A nanobody against a helical face of a DUF1320 protein

The chemical problem at this site was how to grip a largely helical surface built from very unequal side chains. Alanine, glycine and serine offered little to hold beyond the backbone, leucine and phenylalanine supplied a hydrophobic patch, and acidic and basic residues lay close together nearby. The target was a DUF1320 domain-containing protein from Rhodobacterales, possibly a single domain of it. All structures and binding outcomes here were computed, and none came from an assay.

Target sequence: MDYTSQQELETRYGRRLLVDLTDRSDEPTGVIDAAIVSAAITSAQALVDGFLANHYALPLAEVPDLVAKVTRALVIYELHIYDAPEKIAAEEKKARETLKGIGEGKIRLPIAGVEPAEKPENDVRFTKRERPMSADSMKSYI

Starting nanobody: QVQLVESGGGLVQAGGSLRLSCAASGSISRFNLVGWYRQAPGKQRELVAAIYRGGNTNYADSVKGRFTLSRDNAKNTVYLQMNSLKPEDTAVYYCNVVGDEEYWGQGTQVTVSS

Here is the predicted structure of the unmutated complex.
Amino acid sequence: MDYTSQQELETRYGRRLLVDLTDRSDEPTGVIDAAIVSAAITSAQALVDGFLANHYALPLAEVPDLVAKVTRALVIYELHIYDAPEKIAAEEKKARETLKGIGEGKIRLPIAGVEPAEKPENDVRFTKRERPMSADSMKSYI
Amino acid sequence: QVQLVESGGGLVQAGGSLRLSCAASGSISRFNLVGWYRQAPGKQRELVAAIYRGGNTNYADSVKGRFTLSRDNAKNTVYLQMNSLKPEDTAVYYCNVVGDEEYWGQGTQVTVSS
């Protein structure tokens, strides 16, 4: 499941910027190179999933707005293969801080099917739950 | 802290093979994602291959069928077997692991000559 799309990136950052960032051939086409965008989305999603798996089963049942926002910030930054504007770099930095907060359990995502509704922060000690957890159990050994 | 040390890069002729290694200072079984990225000059960093906790793998389309990611939990090492190498595979390859934090290796240069 993709956490964002080329259309969402166009809406957030503008078609002209995406053309400028992706139309890299010697003969400019004037259109967004979907393969370059798709590769950047794939790269960003792998990173995001690495942080999400601490507390959430993957694949996600639905994509929360926060996950999509973080992913877009990572994607647009990756597409700047030369210097990125300060605002883009700052958004990427904030996105990484958000991911760290999610991975540490300090930021909770509102997704159905990941946690039972009554679960406290400390994730039941295995005594009540049949599974030790999908994503979180291996982290506890660190 | 986790330290990652890549090795196995170098110069190879097109059609050749290399095996990259990434040795971790801690158990790699504890990470949610273990994988390889690459970056060539003038290009964006791209995912090459990743393995997630649970065993699912993800390969870039450009390397499917040529590259194989594997892990040796006993040696805390991740491998990337690269076969049928092409000049466009030339890049710095970075080992990456993600758990509660993100860790990167220093990178290893792979150069594929025609």
């Amino acid at each position: 499941m993709d956490y964002t799309s080329q259309q969402e990136l166009e809406t957030r950052y503008g078609r002209r910027l995406l053309v400028d960032l992706t139309d890299r051939s010697d003969e400019p086409t004037g259109v967004i190179d979907a393969a370059i965008v798709s590769a950047a989305i794939t790269s960003a999603q792998a990173l995001v999933d690495g942080f999400l798996a601490n507390h959430y089963a993957l694949p996600l049942a639905e994509v929360p707005d926060l996950v999509a926002k973080v992913t877009r910030a990572l994607v647009i930054y990756e597409l700047h293969i030369y210097d990125a504007p300060e605002k883009i770099a700052a958004e990427e930095k904030k996105a990484r801080e958000t991911l760290k907060g999610i991975g540490e359990g300090k930021i909770r995502l509102p997704i159905a099917g990941v946690e039972p509704a009554e679960k406290p922060e400390n994730d039941v000690r295995f005594t009540k739950r049949e599974r030790p957890m999908s994503a979180d159990s291996m982290k506890s050994y660190i | 802290q986790v330290q990652l040390v890549e090795s196995g890069g170098g110069l190879v002729q097109a059609g050749g093979s290399l095996r990259l290694s990434c040795a971790a200072s801690g158990s790699i079984s504890r990470f949610n994602l273990v994988g390889w990225y690459r970056q060539a000059p003038g290009k964006q960093r791209e995912l090459v291959a990743a393995i997630y906790r649970g065993g699912n793998t993800n390969y870039a389309d450009s390397v499917k069928g040529r590259f194989t990611l594997s892990r040796d939990n006993a040696k805390n090492t991740v491998y990337l077997q690269m076969n049928s190498l092409k000049p466009e595979d030339t890049a710095v390859y970075y080992c990456n692991v993600v758990g509660d934090e993100e860790y990167w290796g220093q990178g290893t240069q792979v150069t594929v000559s025609s």

Residues are numbered sequentially along each chain, not by an antibody scheme. At the start, the binder's Asn32, Leu33, Tyr52 and Val98 covered the target helix from Ala46 to Asn54, and its Arg53 hydrogen-bonded to the backbone of target Ala53. Framework residues Tyr37, Gln44 and Leu47 reached target Ser43, Ala46, Ile36 and Arg24. In CDR3, Glu101 and Glu102 formed salt bridges with target Lys100 and Arg96, respectively. Each step mutated the binder and was compared with the parent sequence, the best design up to that point.

Step 1. The predicted outcome of Ser29Tyr with Arg30Ile for engagement of the target was a loss. Neither CDR1 position had held a steady contact, and the variant could not be placed reliably on the target. Both new side chains were more hydrophobic, but no broken contact accounted for the result. The parent sequence was kept.

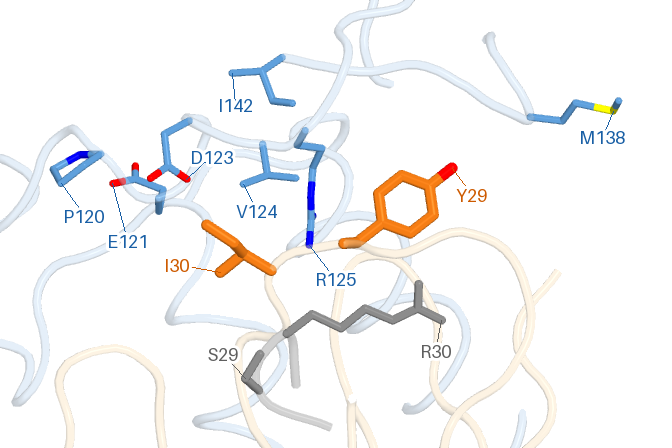
Ser29Tyr and Arg30Ile with target Pro120, Val124, Arg125 and Met138; in close-ups, old side chains are gray, new ones orange and target residues blue. The close-ups each come from a single predicted structure, whose polar contacts are dashed; a bond that most other predictions lack is treated as absent in the text.

Step 2. Under Arg53Leu, the modelled interface became weaker. The CDR2 arginine had hydrogen-bonded to the backbone of target Ala53, which a leucine side chain cannot do, and the variant's placement was uncertain. Losing a polar, positively charged group may have mattered, whether through that bond or otherwise. Arg53 stayed.

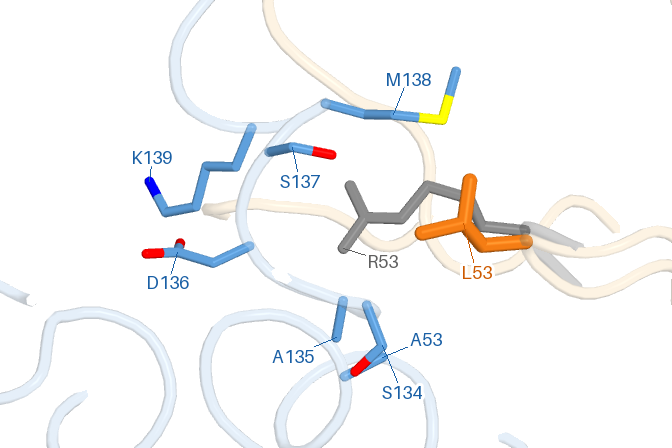
Arg53Leu laid onto the earlier pose, with target Ala53, Asp136 and Met138.

Step 3. When the binder took on Arg30Tyr and Gly99Leu, the computed result was a loss of binding. Arg30 had lacked a steady partner, while Gly99 in CDR3 had grazed target Gly50 and Phe51. No dependable binding mode remained. Leucine may have crowded the helix or restricted the loop, but its effect could not be separated from the tyrosine's, and both were dropped.

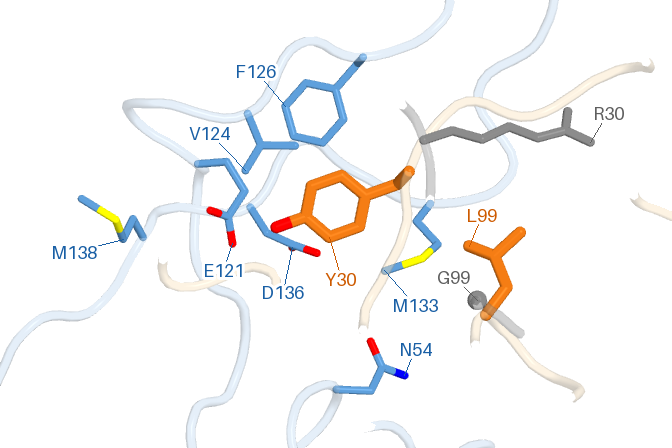
Arg30Tyr and Gly99Leu with target Asn54, Val124, Phe126 and Met133.

Step 4. The predicted consequence of Arg30Lys was roughly preserved binding. The binder shifted, and the lysine brushed target Asn54 where the arginine had made no lasting contact. Exchanging one long, positive side chain for another apparently mattered little at this edge of the interface. The parent sequence stood.

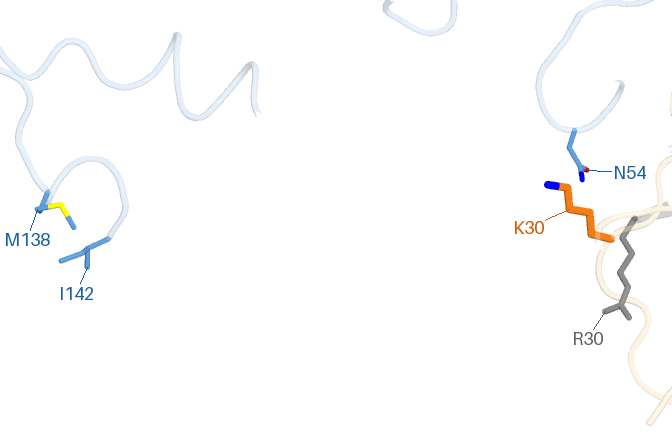
Arg30Lys with target Asn54, Met138 and Ile142.

Step 5. Adding Leu33Lys and Glu102Tyr was expected to make binding weaker. Leu33 in CDR1 had rested on target Ala46 and Gly50, and Glu102 had lain against target Leu47 and Phe51 while pairing with Arg96. The variant had no trustworthy placement. A charge facing an uncharged patch and the removal of a salt bridge were both plausible causes, and neither mutation was kept.

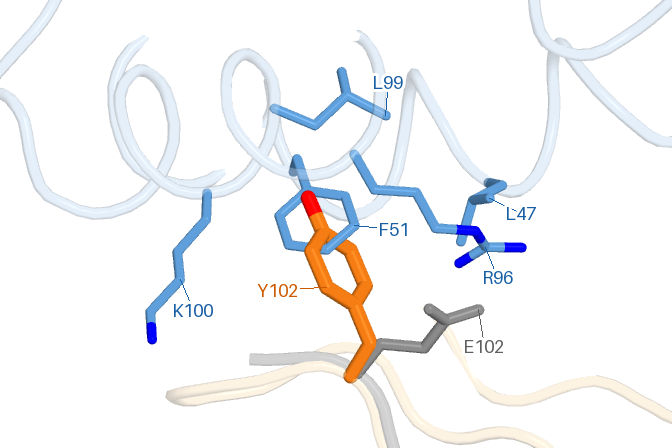
Glu102Tyr laid onto the earlier pose, with target Leu47, Phe51 and Arg96.

Step 6. In terms of binding the target, Leu33Trp with Tyr52Arg was predicted to be inferior to the parent sequence. Leu33 had covered target Ala46 and Gly50, Tyr52 in CDR2 had leaned on Asp49, and the new complex was too uncertain to interpret. Arginine might in principle have paired with Asp49, but no such bridge was established. The large indole may have lacked room against the helix. The pair was discarded.

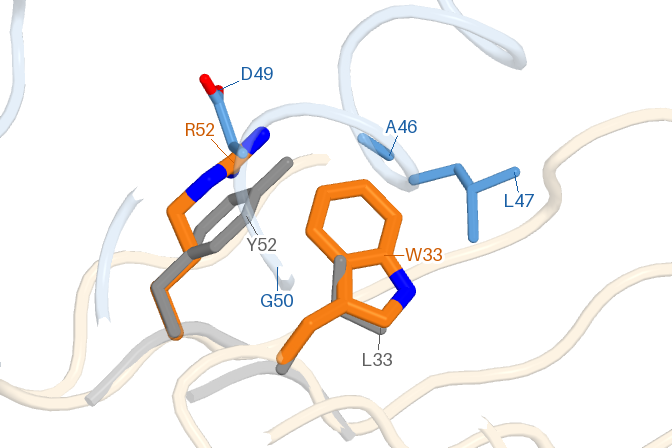
Leu33Trp and Tyr52Arg laid onto the earlier pose, with target Ala46, Asp49 and Gly50.

Step 7. The computed outcome of Asp100Ser with Glu101Asp was an improvement. In CDR3, Asp100 had only skimmed target Phe51, Asn54 and Lys100, whereas the serine settled against Glu104. Asp101 kept the salt bridge to target Lys100, though it too lay near the like charge of Glu104. The binder shifted, and its Glu102 left target Leu47. Removing one negative charge near Glu104 may have eased repulsion, but neither mutation was tested alone. Both entered the parent sequence.

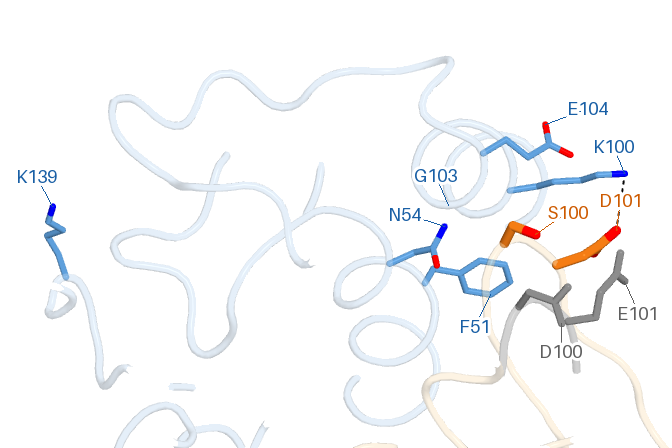
Asp100Ser and Glu101Asp with target Phe51, Asn54, Lys100 and Glu104.

Step 8. Under Ser29Tyr and Leu33Phe, the predicted interface became much weaker. Ser29 had made no steady contact, Leu33 had sat on target Ala46 and Gly50, and the variant found no convincing position. An aromatic ring at 33 may have held the binder off the helix, although Ser29Tyr had also featured in the loss at step 1. Neither was retained.

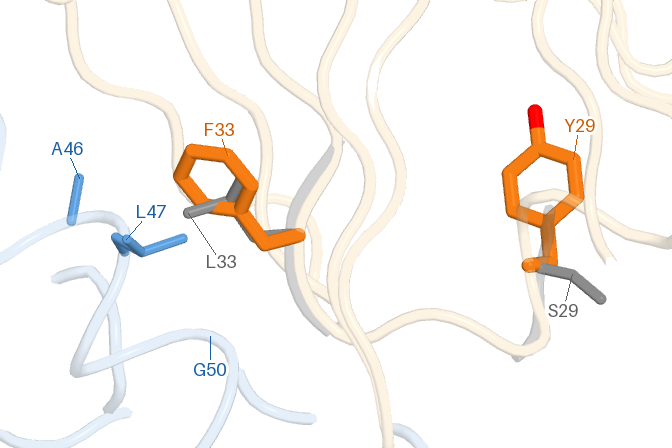
Ser29Tyr and Leu33Phe laid onto the earlier pose, with target Ala46, Leu47 and Gly50.

Step 9. With Arg30Ser and Val34Thr in the binder, the modelled result was an improvement in binding. Ser30 lightly touched target Asp136, where the arginine had lacked a steady contact, and CDR1 position 34 had no regular partner before or after. So faint a contact hardly explained the gain; these small polar residues may have acted through the shape of the loop. Both were carried forward.

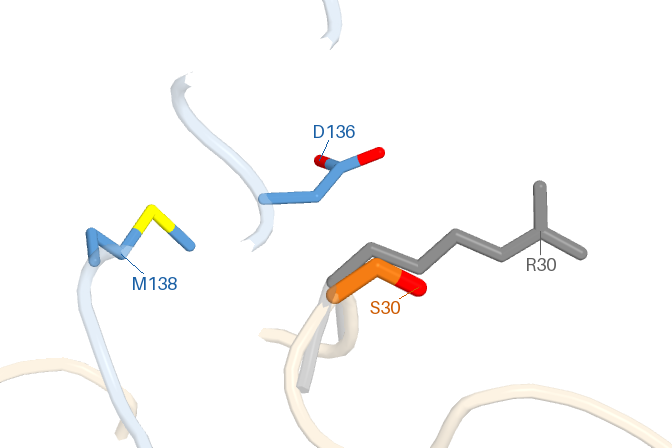
Arg30Ser with target Asp136 and Met138, the old binder laid onto the new pose.

Step 10. The expected consequence of Ser100Trp was greatly weakened binding. Serine had touched only target Glu104, while tryptophan spread across Asn54, His55, Gly103, Glu104, Glu118, Lys119 and Pro120. As the binder moved, its Gly99 backbone gained a hydrogen bond to target Asn54 and Glu102 regained target Leu47, but Asp101 no longer lay against Lys100. Broader contact did not help, perhaps because the ring sat among mostly polar groups and displaced the loop. Ser100 stayed.

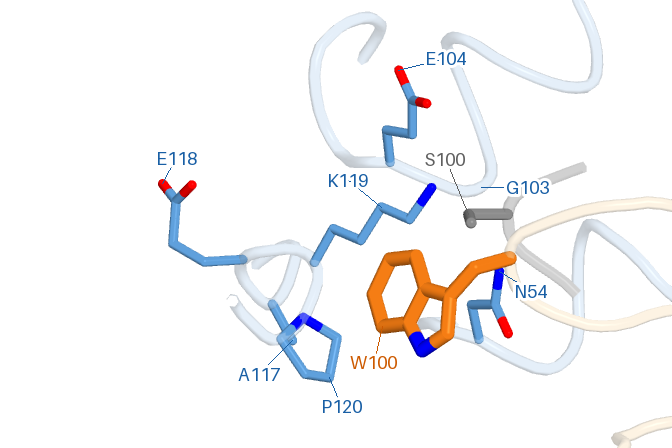
Ser100Trp with target Asn54, Gly103, Glu104, Glu118, Lys119 and Pro120.

Step 11. Adding Leu33Phe and Ile51Tyr was predicted to make binding far weaker. Leu33 had contacted target Ala46 and Gly50, while Ile51 in CDR2 had no steady partner. No reliable complex emerged. Bulk at 33 was again a suspect, but tyrosine could also have disturbed the nanobody's own packing. The parent sequence was unchanged.

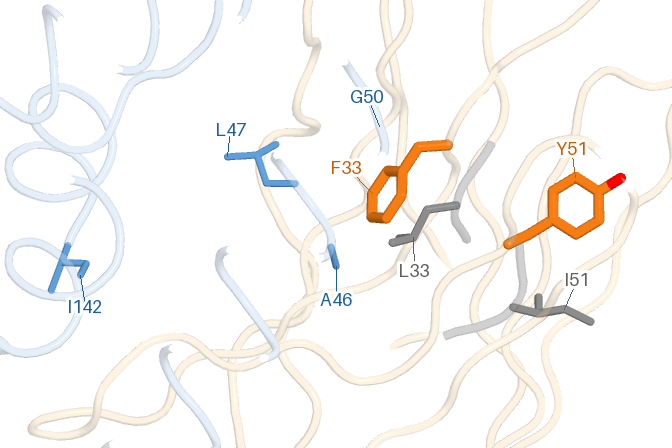
Leu33Phe and Ile51Tyr with target Ala46, Leu47 and Gly50.

Step 12. For binding the target, Phe31Ile left the binder inferior to the parent sequence in the prediction. Neither side chain at this CDR1 position touched the target consistently, yet the binder shifted. Its Ser100 lost target Glu104, while Arg53 recovered the bond to the Ala53 backbone, which had lapsed in the parent sequence. The phenylalanine probably helped shape the loop from within, and it was retained.

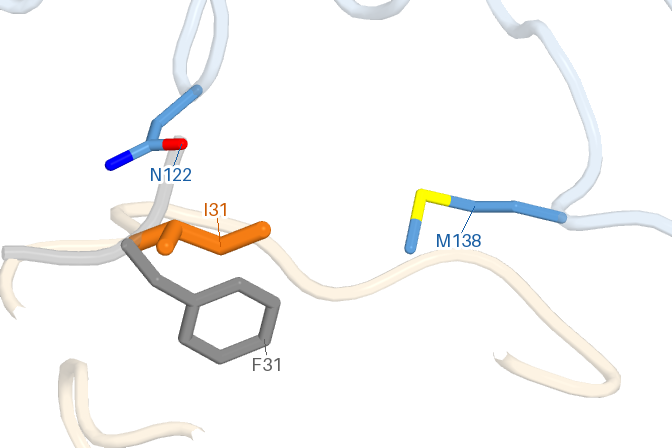
Phe31Ile with target Asn122 and Met138, the old binder laid onto the new pose.

Step 13. The modelled outcome of Ser30Gly with Arg53Tyr was a large loss. Position 30 traded a glancing contact with target Asp136 for one with Lys119, and position 53 had no steady contact in either form. The contacts did not explain so large a drop. A more flexible CDR1 or the missing positive charge might have contributed, and both mutations were set aside.

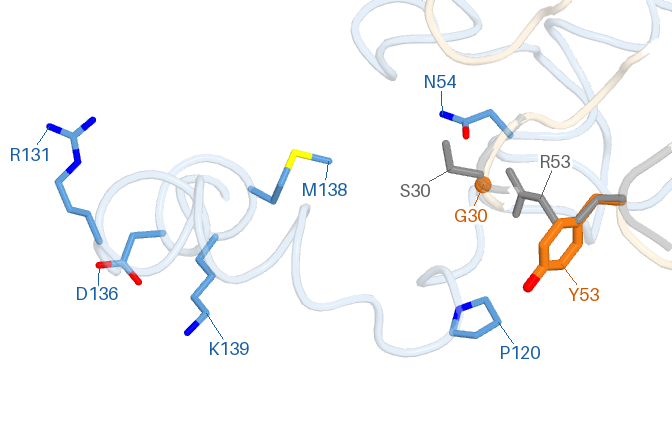
Ser30Gly and Arg53Tyr with target Asn54, Lys119, Asp136 and Met138.

Step 14. Under Asn32Asp and Arg53Gly, the computed interface became far weaker. Asn32 had nestled against target Gly50, Ala53 and Asn54, hydrogen-bonding to the Gly50 backbone and to Asn54; Arg53 had held no steady contact. The variant could not be positioned with confidence. Aspartate lacks the amide that can donate to a backbone carbonyl, a likely cost, but every replacement of Arg53 had also accompanied a loss. Neither mutation was adopted.

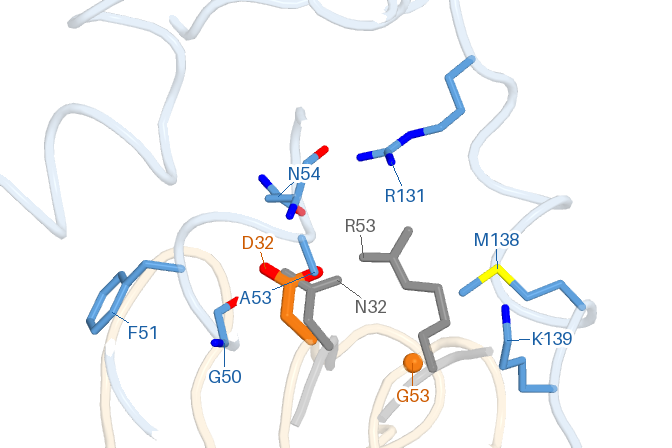
Asn32Asp and Arg53Gly laid onto the earlier pose, with target Gly50, Ala53 and Asn54.

Step 15. When the binder took on Gly54Ser, the predicted result was essentially no change in binding. This CDR2 position made no steady contact as glycine or as serine, so there appeared to be room for a small side chain but nothing to gain from it. The parent sequence kept its glycine.

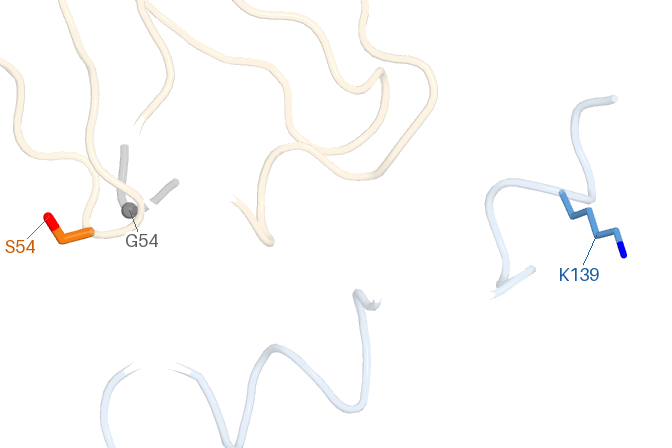
Gly54Ser with target Lys139.

Step 16. The computed consequence of Asn32Phe with Val98Tyr was severely weakened binding. Asn32 had hydrogen-bonded to the helix, and Val98 in CDR3 had fitted against target Gly50 and Phe51. In the displaced binder, Phe32 instead met target Arg24 and Ile81, and Tyr98 met Ile81 and Tyr82. The binder's Leu33 lost target Ala46, and Tyr37 lost its hold on Ser43. One or both rings were probably too large for the original site, and the pair was rejected.

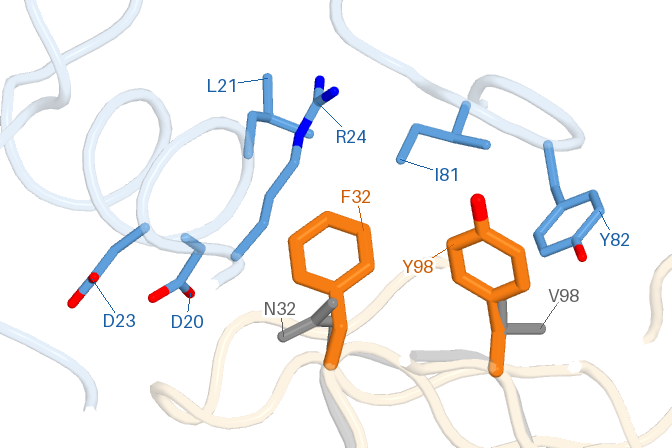
Asn32Phe and Val98Tyr with target Arg24, Ile81 and Tyr82, the old binder laid onto the new pose.

Step 17. Adding Leu33Ser was expected to make binding tighter. Leucine had pressed on target Ala46 and Gly50, whereas serine only grazed Gly50. The binder shifted, and its Tyr52 gained a hydrogen bond to the Ala46 backbone and contact with Gly50. In exchange, Asn32 lost its packing against target Gly50 and its bond to Asn54, and Tyr37 lost its bond to the Ser43 backbone. The smaller residue seemingly made room for Tyr52, consistent with the losses whenever position 33 had been enlarged. Ser33 joined the parent sequence.

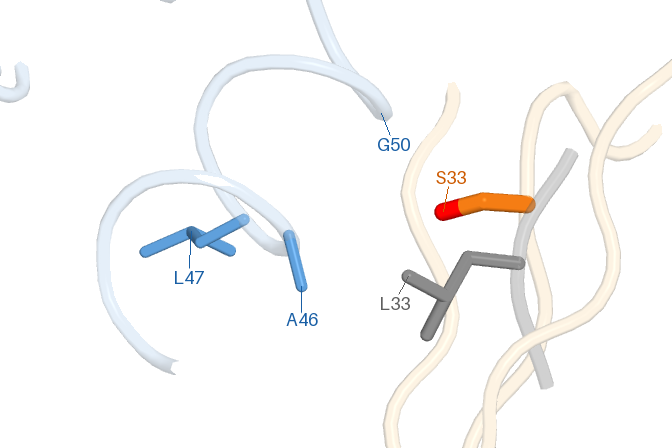
Leu33Ser with target Ala46, Leu47 and Gly50.

Step 18. In terms of binding the target, Asp101Glu with Glu102Arg was predicted to be far inferior to the parent sequence. Asp101 had paired with target Lys100, and Glu102 had paired with Arg96 while resting on Phe51. No credible binding mode survived. Glutamate at 101 had bridged to Lys100 in the starting design, so the charge reversal facing Arg96 was the likelier cause, though it was not isolated. Both were dropped.

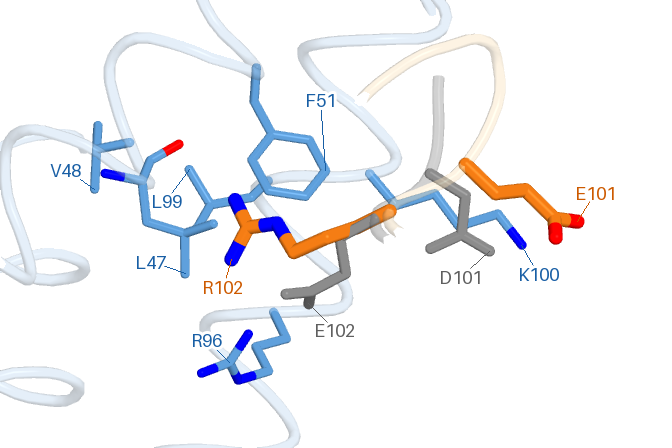
Asp101Glu and Glu102Arg laid onto the earlier pose, with target Phe51, Arg96 and Lys100.

The best design was the one from step 17, carrying Arg30Ser, Leu33Ser, Val34Thr, Asp100Ser and Glu101Asp. It was predicted to bind far better than the start, with a confidently modelled interface.

Final nanobody: QVQLVESGGGLVQAGGSLRLSCAASGSISSFNSTGWYRQAPGKQRELVAAIYRGGNTNYADSVKGRFTLSRDNAKNTVYLQMNSLKPEDTAVYYCNVVGSDEYWGQGTQVTVSS

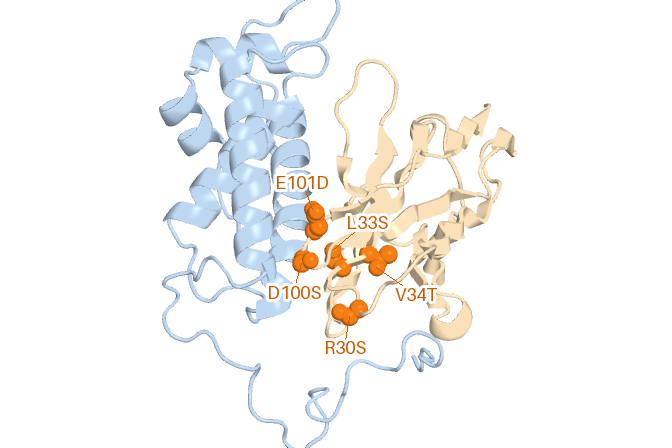
The whole final complex, with the target pale blue, the binder pale orange and side chains that differ from the start as orange spheres.

The predictions favored a close fit along the target helix from Ser43 to Asn54, with compact side chains facing it and hydrogen bonds to its backbone. In the final binder, Asn32 met target Ala53 and Asn54, Val98 covered Gly50 and Phe51, and a small Ser33 appeared to let Tyr52 lie over Asp49 and Gly50 and bond to Ala46. The unmutated framework also carried the interface: Tyr37 bonded to the backbone of target Leu47, the binder's Leu47 covered Ser43 and Ala46, and Gln44 bonded to Arg24 and the Ile36 backbone. Acidic residues at binder positions 101 and 102 matched target Lys100 and Arg96.

The predictions also favored a small neutral residue at binder position 100, serine at 30 together with threonine at 34, and keeping Phe31 and Arg53 despite their lack of steady contacts. They argued against tryptophan at 100 and, on the less certain evidence of paired mutations, against aromatic bulk at 32, 33 or 98 and against giving up the acid at 102.